Biochemist: The target is a PIN domain-containing protein from Mycobacteriales: MSGIVFDTAAVLGWIHNHPYPQGIYWSFVEHGGIVVIPAAVLAAAEATERNRDALAVLLDAPHTLVSVLDRAAAADLGALLRRRVHSDQADMLITAAHAITEATSRGWYVLTDRAELLTQIDPKVLFDTLP

The starting nanobody is: EVQLVESGGGLVQPGGSLRLSCAASGVTSRNSAMGWFRQAPGKGREFVATHISLSRIDRTNYADSVKGRFTISRDNAGNSVYLQMNSLRAEDTAVYYCLFLDLDKVISSSEYHYWGQGTQVTVSS

Predicted starting complex, target first:
Amino acid sequence: MSGIVFDTAAVLGWIHNHPYPQGIYWSFVEHGGIVVIPAAVLAAAEATERNRDALAVLLDAPHTLVSVLDRAAAADLGALLRRRVHSDQADMLITAAHAITEATSRGWYVLTDRAELLTQIDPKVLFDTLP
Amino acid sequence: EVQLVESGGGLVQPGGSLRLSCAASGVTSRNSAMGWFRQAPGKGREFVATHISLSRIDRTNYADSVKGRFTISRDNAGNSVYLQMNSLRAEDTAVYYCLFLDLDKVISSSEYHYWGQGTQVTVSS
């Protein structure tokens, strides 16, 4: 099964009909893949996006999966941040860490506008940069 | 390599019409998205319209500000995209940029998105 992880900018770009995240989303749908939205990323998008109907369209669209931030996922992203960043910055990097761990556990790319930050946290992360 | 050439811009009075064209050359893929963005002086680049063509999926999207006035279309070969702009207003004044996304090369190549040089649209009485 193929897929891609959407970072916050990809989610917002999709619901605003930008061609790049839209094209990528529907390309994965056409080929039987999935798009994963990490729950922490979804929370950031919910906090930013006033048009809740547009966000619901993405969440209800075929092949969209929201990955949970359960105890195991929290431990995984916490271990990554403890290893790679100063403790006083960890709270501000939760969305990035969740996207990285969801992508690396699957061997998938993150669609993002902050690839430099993701790479600083985990140099092995695979990413596709929003234009 | 893909190259994009926009044309059809110009000066037009409010309420008038223009048709923008974007021709893509060097295209080897079947699946693509083409679209239009615009940039007014002192502003960021703004989404206008997109047409996504996959083997089973064909989608068209518009910015709210242009719905009902602008229509995007593609030729049968899929290598040219057009933007029919009707009922033009002063706020439509901008440089219009064509975007091409090669959806067969997404993730696997760094050469999958391309921008044109832009064409000026000016709406003034």

How does it sit?

Structural biologist: Numbering sequentially along each chain, its framework meets target Asn17 to Pro19, CDR2 lies against Trp26 and Glu30, and CDR3 reaches Tyr20, Ile24, Phe28 and Asp128. All structures and binding outcomes here are computer predictions, not measurements. Each step makes replacements in the reference, the best design so far.

Biochemist: Take I57V/L99M. Binder Ile57 touches target Trp26, Val29 and Glu30; Leu99 touches Pro19. True or false: the variant is predicted to bind less tightly.

Structural biologist: True, and it has no reliable pose. Valine may cover Trp26 less well, or methionine may fit Pro19 poorly. The reference stays.

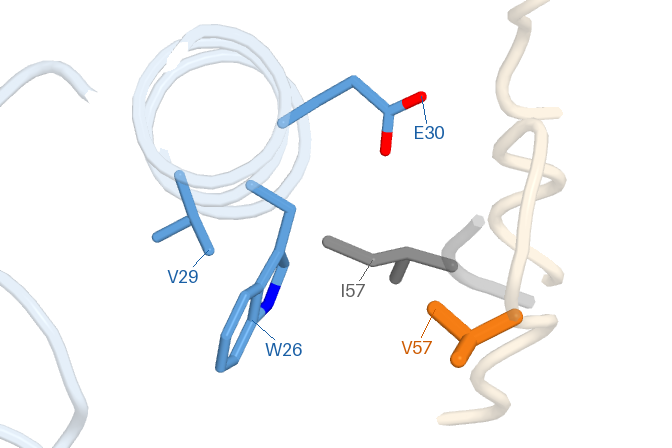
I57V beside target Trp26, Val29 and Glu30, with the old side chain gray, the new orange and target residues blue. Only one of the repeated predictions is pictured each time, with dashes for its possible hydrogen bonds; some don't hold up in repeat predictions, and the text doesn't count them.

Biochemist: In A33M/R56L/L101M, binder Ala33 has no steady contact, Arg56 hydrogen-bonds to target Glu30, and Leu101 touches Pro19 and Tyr20. Is this bad news for predicted binding?

Structural biologist: No, good news; this becomes the reference. The pose shifts: Met33 reaches target Pro19 and Tyr20, Met101 meets Tyr20 and Ile24, and Leu56 keeps a backbone bond to Glu30. Binder Leu103 gains one to Ser27. Flexible methionines plausibly fill this hydrophobic patch better, though the credit is shared.

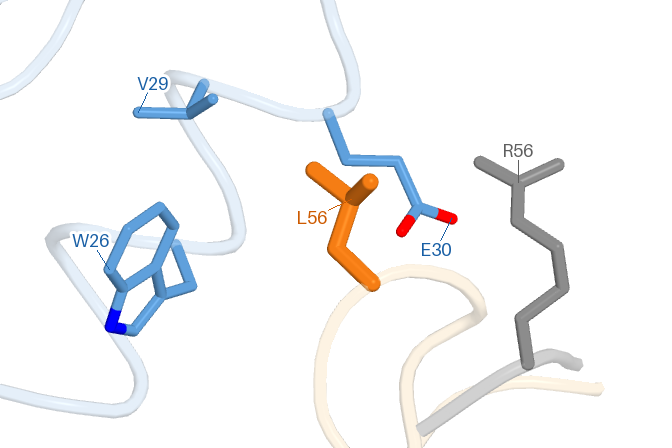
R56L near target Trp26, Val29 and Glu30, with the old binder overlaid on the new pose.

Biochemist: Binder Met33 covers target Pro19 and Tyr20, Val106 touches Ile24, Ser27 and Phe28, and Tyr112 meets Ile24 and hydrogen-bonds to Asp128. What's the predicted verdict on M33W/V106T/Y112R?

Structural biologist: Very unfavorable, with no dependable pose. Tryptophan may crowd the interface, while threonine and arginine bring polarity to a greasy surface.

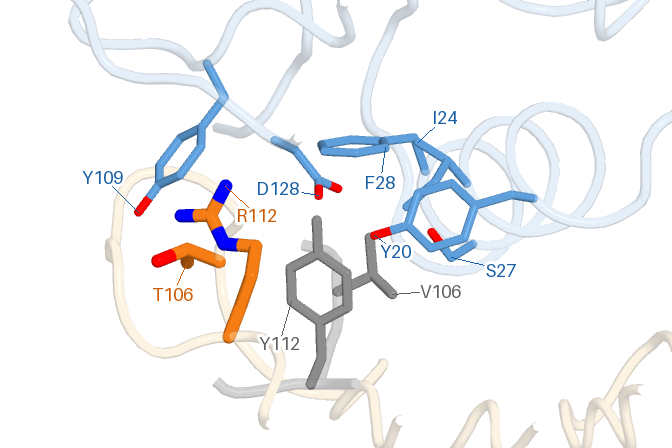
Y112R and V106T near target Ile24, Phe28 and Asp128.

Biochemist: Consider M33V/L56R/M101L. Both binder methionines touch target Tyr20, and Leu56 touches Glu30. What is the expected impact on binding strength?

Structural biologist: It falls sharply, and no placement is convincing. This restores two starting residues and shortens position 33, so lost methionine reach is a plausible cause.

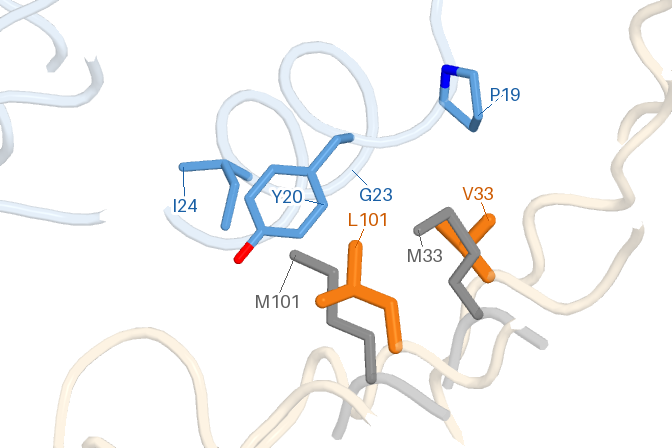
M101L and M33V near target Pro19, Tyr20 and Ile24.

Biochemist: Binder Ser55 and Leu56 both hydrogen-bond to target Glu30. Would S55G/L56M improve our hit, as modelled?

Structural biologist: No, it's a setback. Gly55 only grazes Glu30, Met56 finds no steady partner, and binder Asn31 also loses its Glu30 bond. Nothing apparently compensates for the loosened loop.

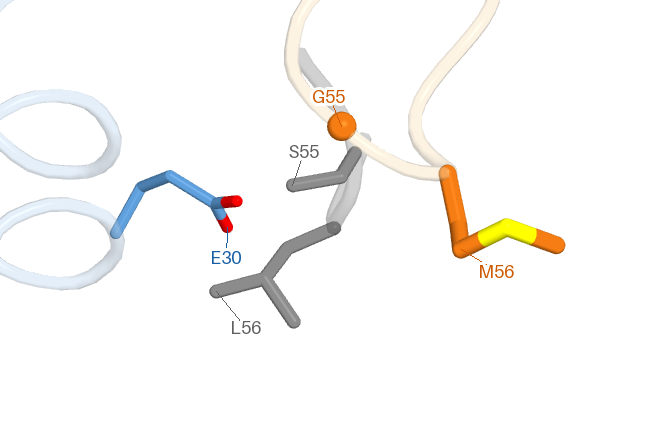
L56M and S55G beside target Glu30, with the old binder overlaid on the new pose.

Biochemist: Binder Asp104 sits near the like-charged target Glu30, and Tyr112 holds Ile24 and Asp128. Is predicted binding worse or better with D104N/Y112R?

Structural biologist: Much worse, without a trustworthy pose. Any relief of repulsion is insufficient. Both Arg112 variants fare badly, suggesting the tyrosine ring matters, though neither isolates it.

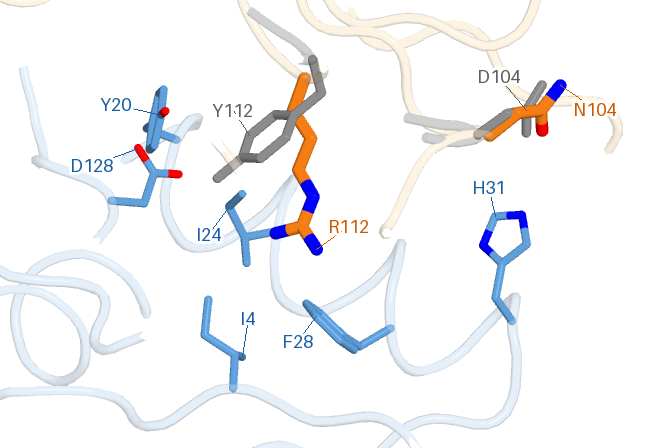
Y112R and D104N near target Ile24, His31 and Asp128, overlaid on the reference pose.

Biochemist: Next is R30S/I107V. Binder Arg30 has no steady contact; Ile107 touches target Ser2, Phe28 and His31. True or false: predicted binding weakens.

Structural biologist: False; it tightens, giving a new reference. Ser30 has no steady partner either, Val107 keeps Phe28 and His31, and Met33 loses Tyr20. The contacts don't explain the gain.

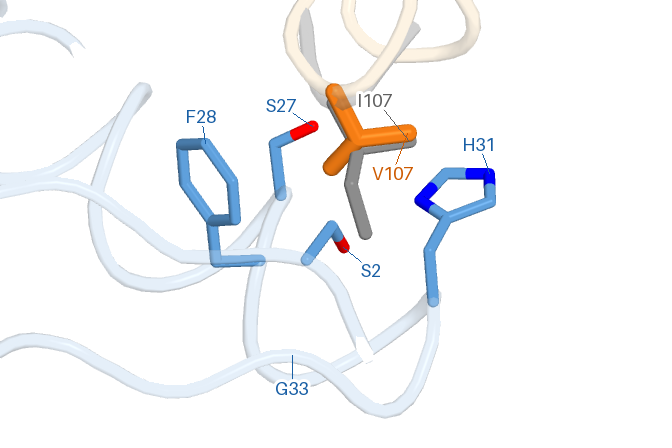
I107V near target Ser2, Phe28 and His31.

Biochemist: Binder Leu103 rests against target Gly23 and Ser27, Asp104 now hydrogen-bonds to His31, and Ser110 brushes Tyr109. Is L103I/D104I/S110A bad news in the prediction?

Structural biologist: Yes, very bad, and the pose is uncertain. Isoleucine cannot reproduce Asp104's side-chain bonding, and branching near the backbone at 103 may spoil a close fit against the helix.

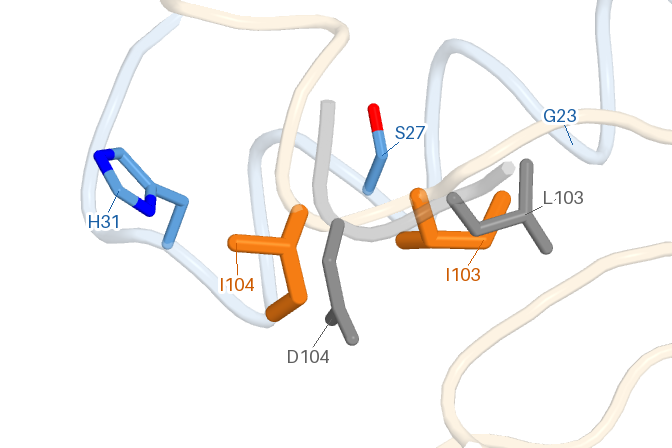
L103I and D104I near target Gly23, Ser27 and His31.

Biochemist: Binder Ser55 bonds to target Glu30, and Ile57 leans on Trp26. What's the computed verdict on S55N/I57T?

Structural biologist: Strongly unfavorable, with no credible pose. Threonine offers Trp26 less hydrophobic surface, and asparagine may not fit where serine does.

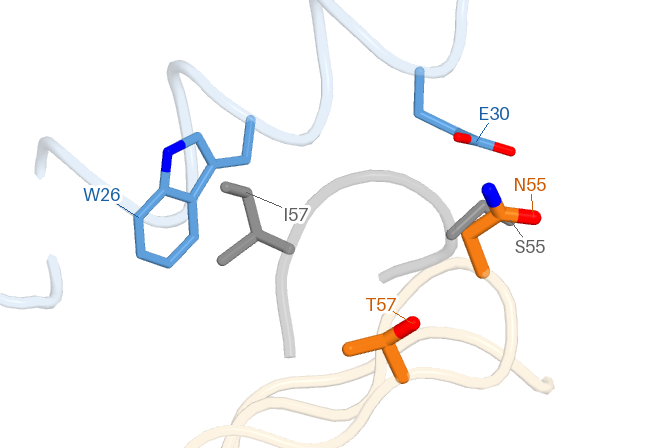
S55N and I57T beside target Trp26 and Glu30.

Biochemist: Binder Ile52 skims target Pro19, Gln22 and Gly23, Leu56 touches Val29 and Glu30, and His113 hydrogen-bonds to Tyr20. How does I52M/L56R/H113D affect predicted binding strength?

Structural biologist: It increases, and this becomes the reference. Met52 reaches target Trp26, while Asp113 both bonds to and rests against Tyr20. Arg56 hardly meets Glu30, so the other two seem likelier contributors, with methionine well suited to an aromatic ring.

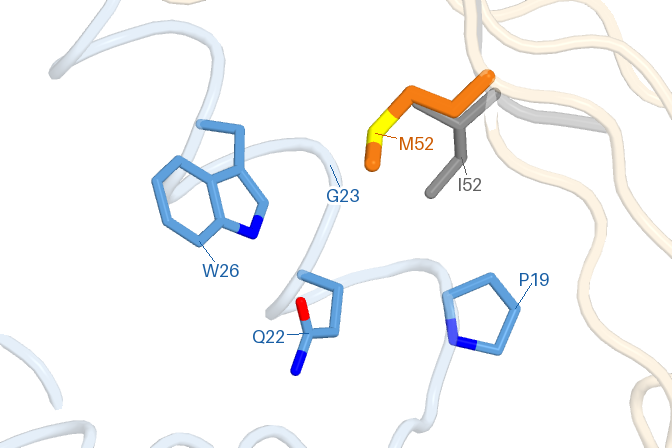
I52M near target Pro19, Gln22, Gly23 and Trp26.

Biochemist: With binder Met52 on target Trp26 and Asp113 on Tyr20, would M52L/D113Q be a predicted improvement?

Structural biologist: No, a large setback. Gln113 keeps Tyr20 and even adds a bond to target Asp128, but Leu52 only grazes Trp26, and binder Leu103 leaves Gly23. Lost packing may outweigh the extra bond.

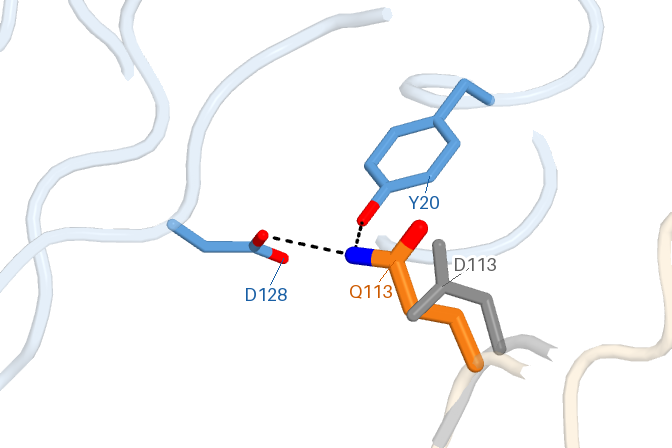
D113Q beside target Tyr20 and Asp128.

Biochemist: Binder Arg56 brushes target Glu30, Met101 touches Tyr20, and Asp104 bonds to His31. Is expected binding worse or better with R56H/M101W/D104L?

Structural biologist: Far worse, with no reliable placement. Tryptophan may be too bulky beside Tyr20, and leucine removes the polar partner for His31.

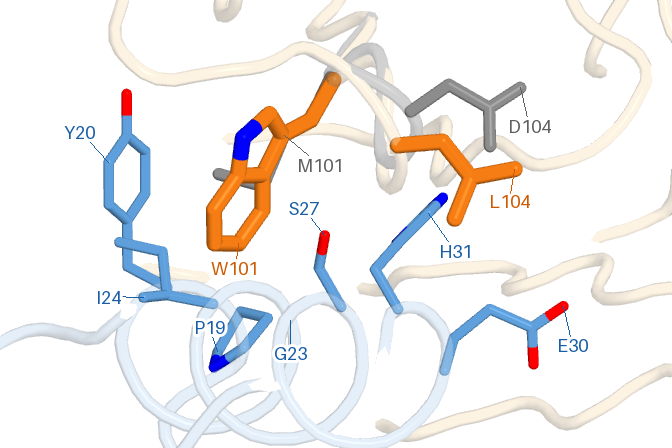
M101W and D104L near target Tyr20, Ile24 and His31, overlaid on the reference pose.

Biochemist: In L54G/S109G, binder Leu54 touches target Trp26 and Glu30, while Ser109 has no steady contact. True or false: modelled binding weakens.

Structural biologist: False; it is roughly equal, so the reference stays. Gly54 loses contact, Gly109 skims target Tyr109, and Ser55's Glu30 bonds disappear. However, binder Asn31 and Leu103 reach Trp26, and Arg59 bonds to Gln22, perhaps compensating.

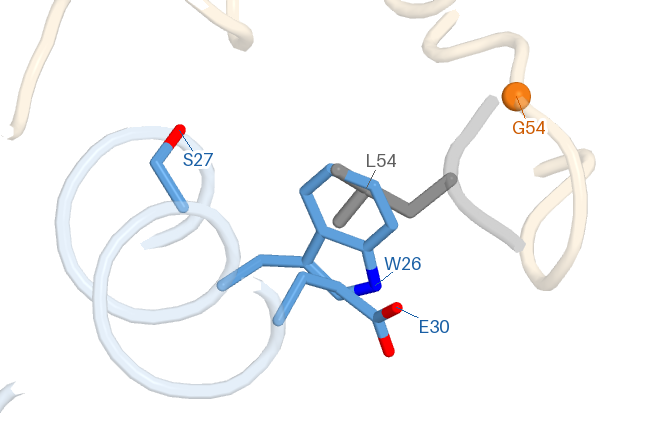
L54G near target Trp26, Ser27 and Glu30.

Biochemist: Binder Asn31 lightly touches target Glu30 and His31, and Asp113 bonds to Tyr20. Is N31S/D113L bad news for predicted binding?

Structural biologist: Yes, very. Ser31 gains a Glu30 bond, but Leu113 cannot bond to Tyr20. The pose shifts, taking binder Phe47 and Thr50 off Pro19 and Ile57 off Trp26. Those losses probably outweigh the gains.

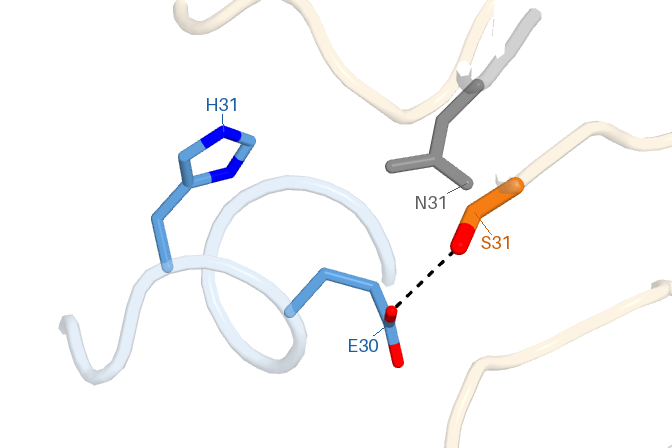
N31S beside target Glu30 and His31.

Biochemist: Binder Thr50 touches target Pro19, Ser55 bonds to Glu30, and Leu103 covers Gly23 and Ser27. What's the predicted verdict on T50D/S55H/L103S?

Structural biologist: Heavily unfavorable, with no convincing pose. A charge against proline, a bulkier residue at 55 and lost hydrophobic cover could each contribute.

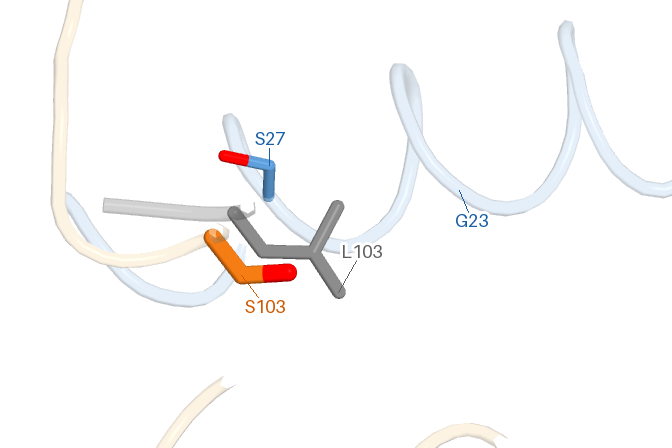
L103S near target Gly23 and Ser27, overlaid on the reference pose.

Biochemist: Which design comes out best?

Structural biologist: The one carrying R30S/A33M/I52M/L101M/I107V/H113D, with Arg56 restored. It has a confident modelled interface and is predicted to bind far better than the start.

Its sequence is: EVQLVESGGGLVQPGGSLRLSCAASGVTSSNSMMGWFRQAPGKGREFVATHMSLSRIDRTNYADSVKGRFTISRDNAGNSVYLQMNSLRAEDTAVYYCLFMDLDKVVSSSEYDYWGQGTQVTVSS

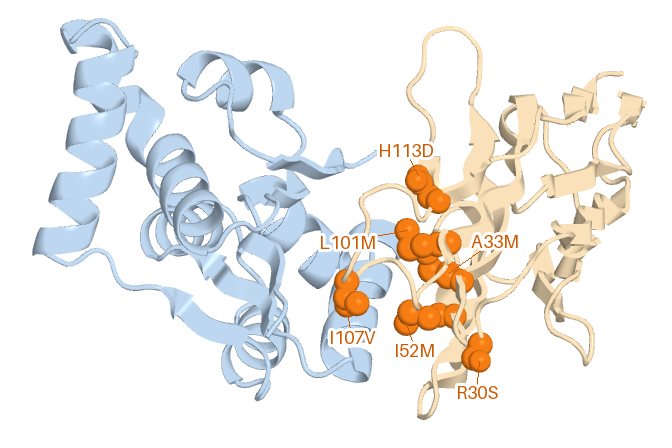
The final complex, target pale blue and binder pale orange, with side chains differing from the start as orange spheres.

Biochemist: What does this target want?

Structural biologist: The predictions favor hydrophobic cover with polar edges. Binder Met33, Phe37, Phe47 and Thr50 surround target Pro19; Met101 meets Tyr20; Met52 and Ile57 hold Trp26; Leu103 covers Gly23 and Ser27; and Val106 and Val107 cover Phe28. At the edges, binder Tyr112 bonds to target Asp128, Asp113 to Tyr20, Asp104 to His31, and Ser55 to Glu30, though losing those Glu30 bonds can apparently be offset.

They disfavor tryptophan at binder 33 or 101, shorter residues at 33, 52 or 57, polar replacements at 50, 103 or 106, arginine at 112, and hydrophobic residues at 104 or 113. Because replacements come in groups, these preferences remain inferences.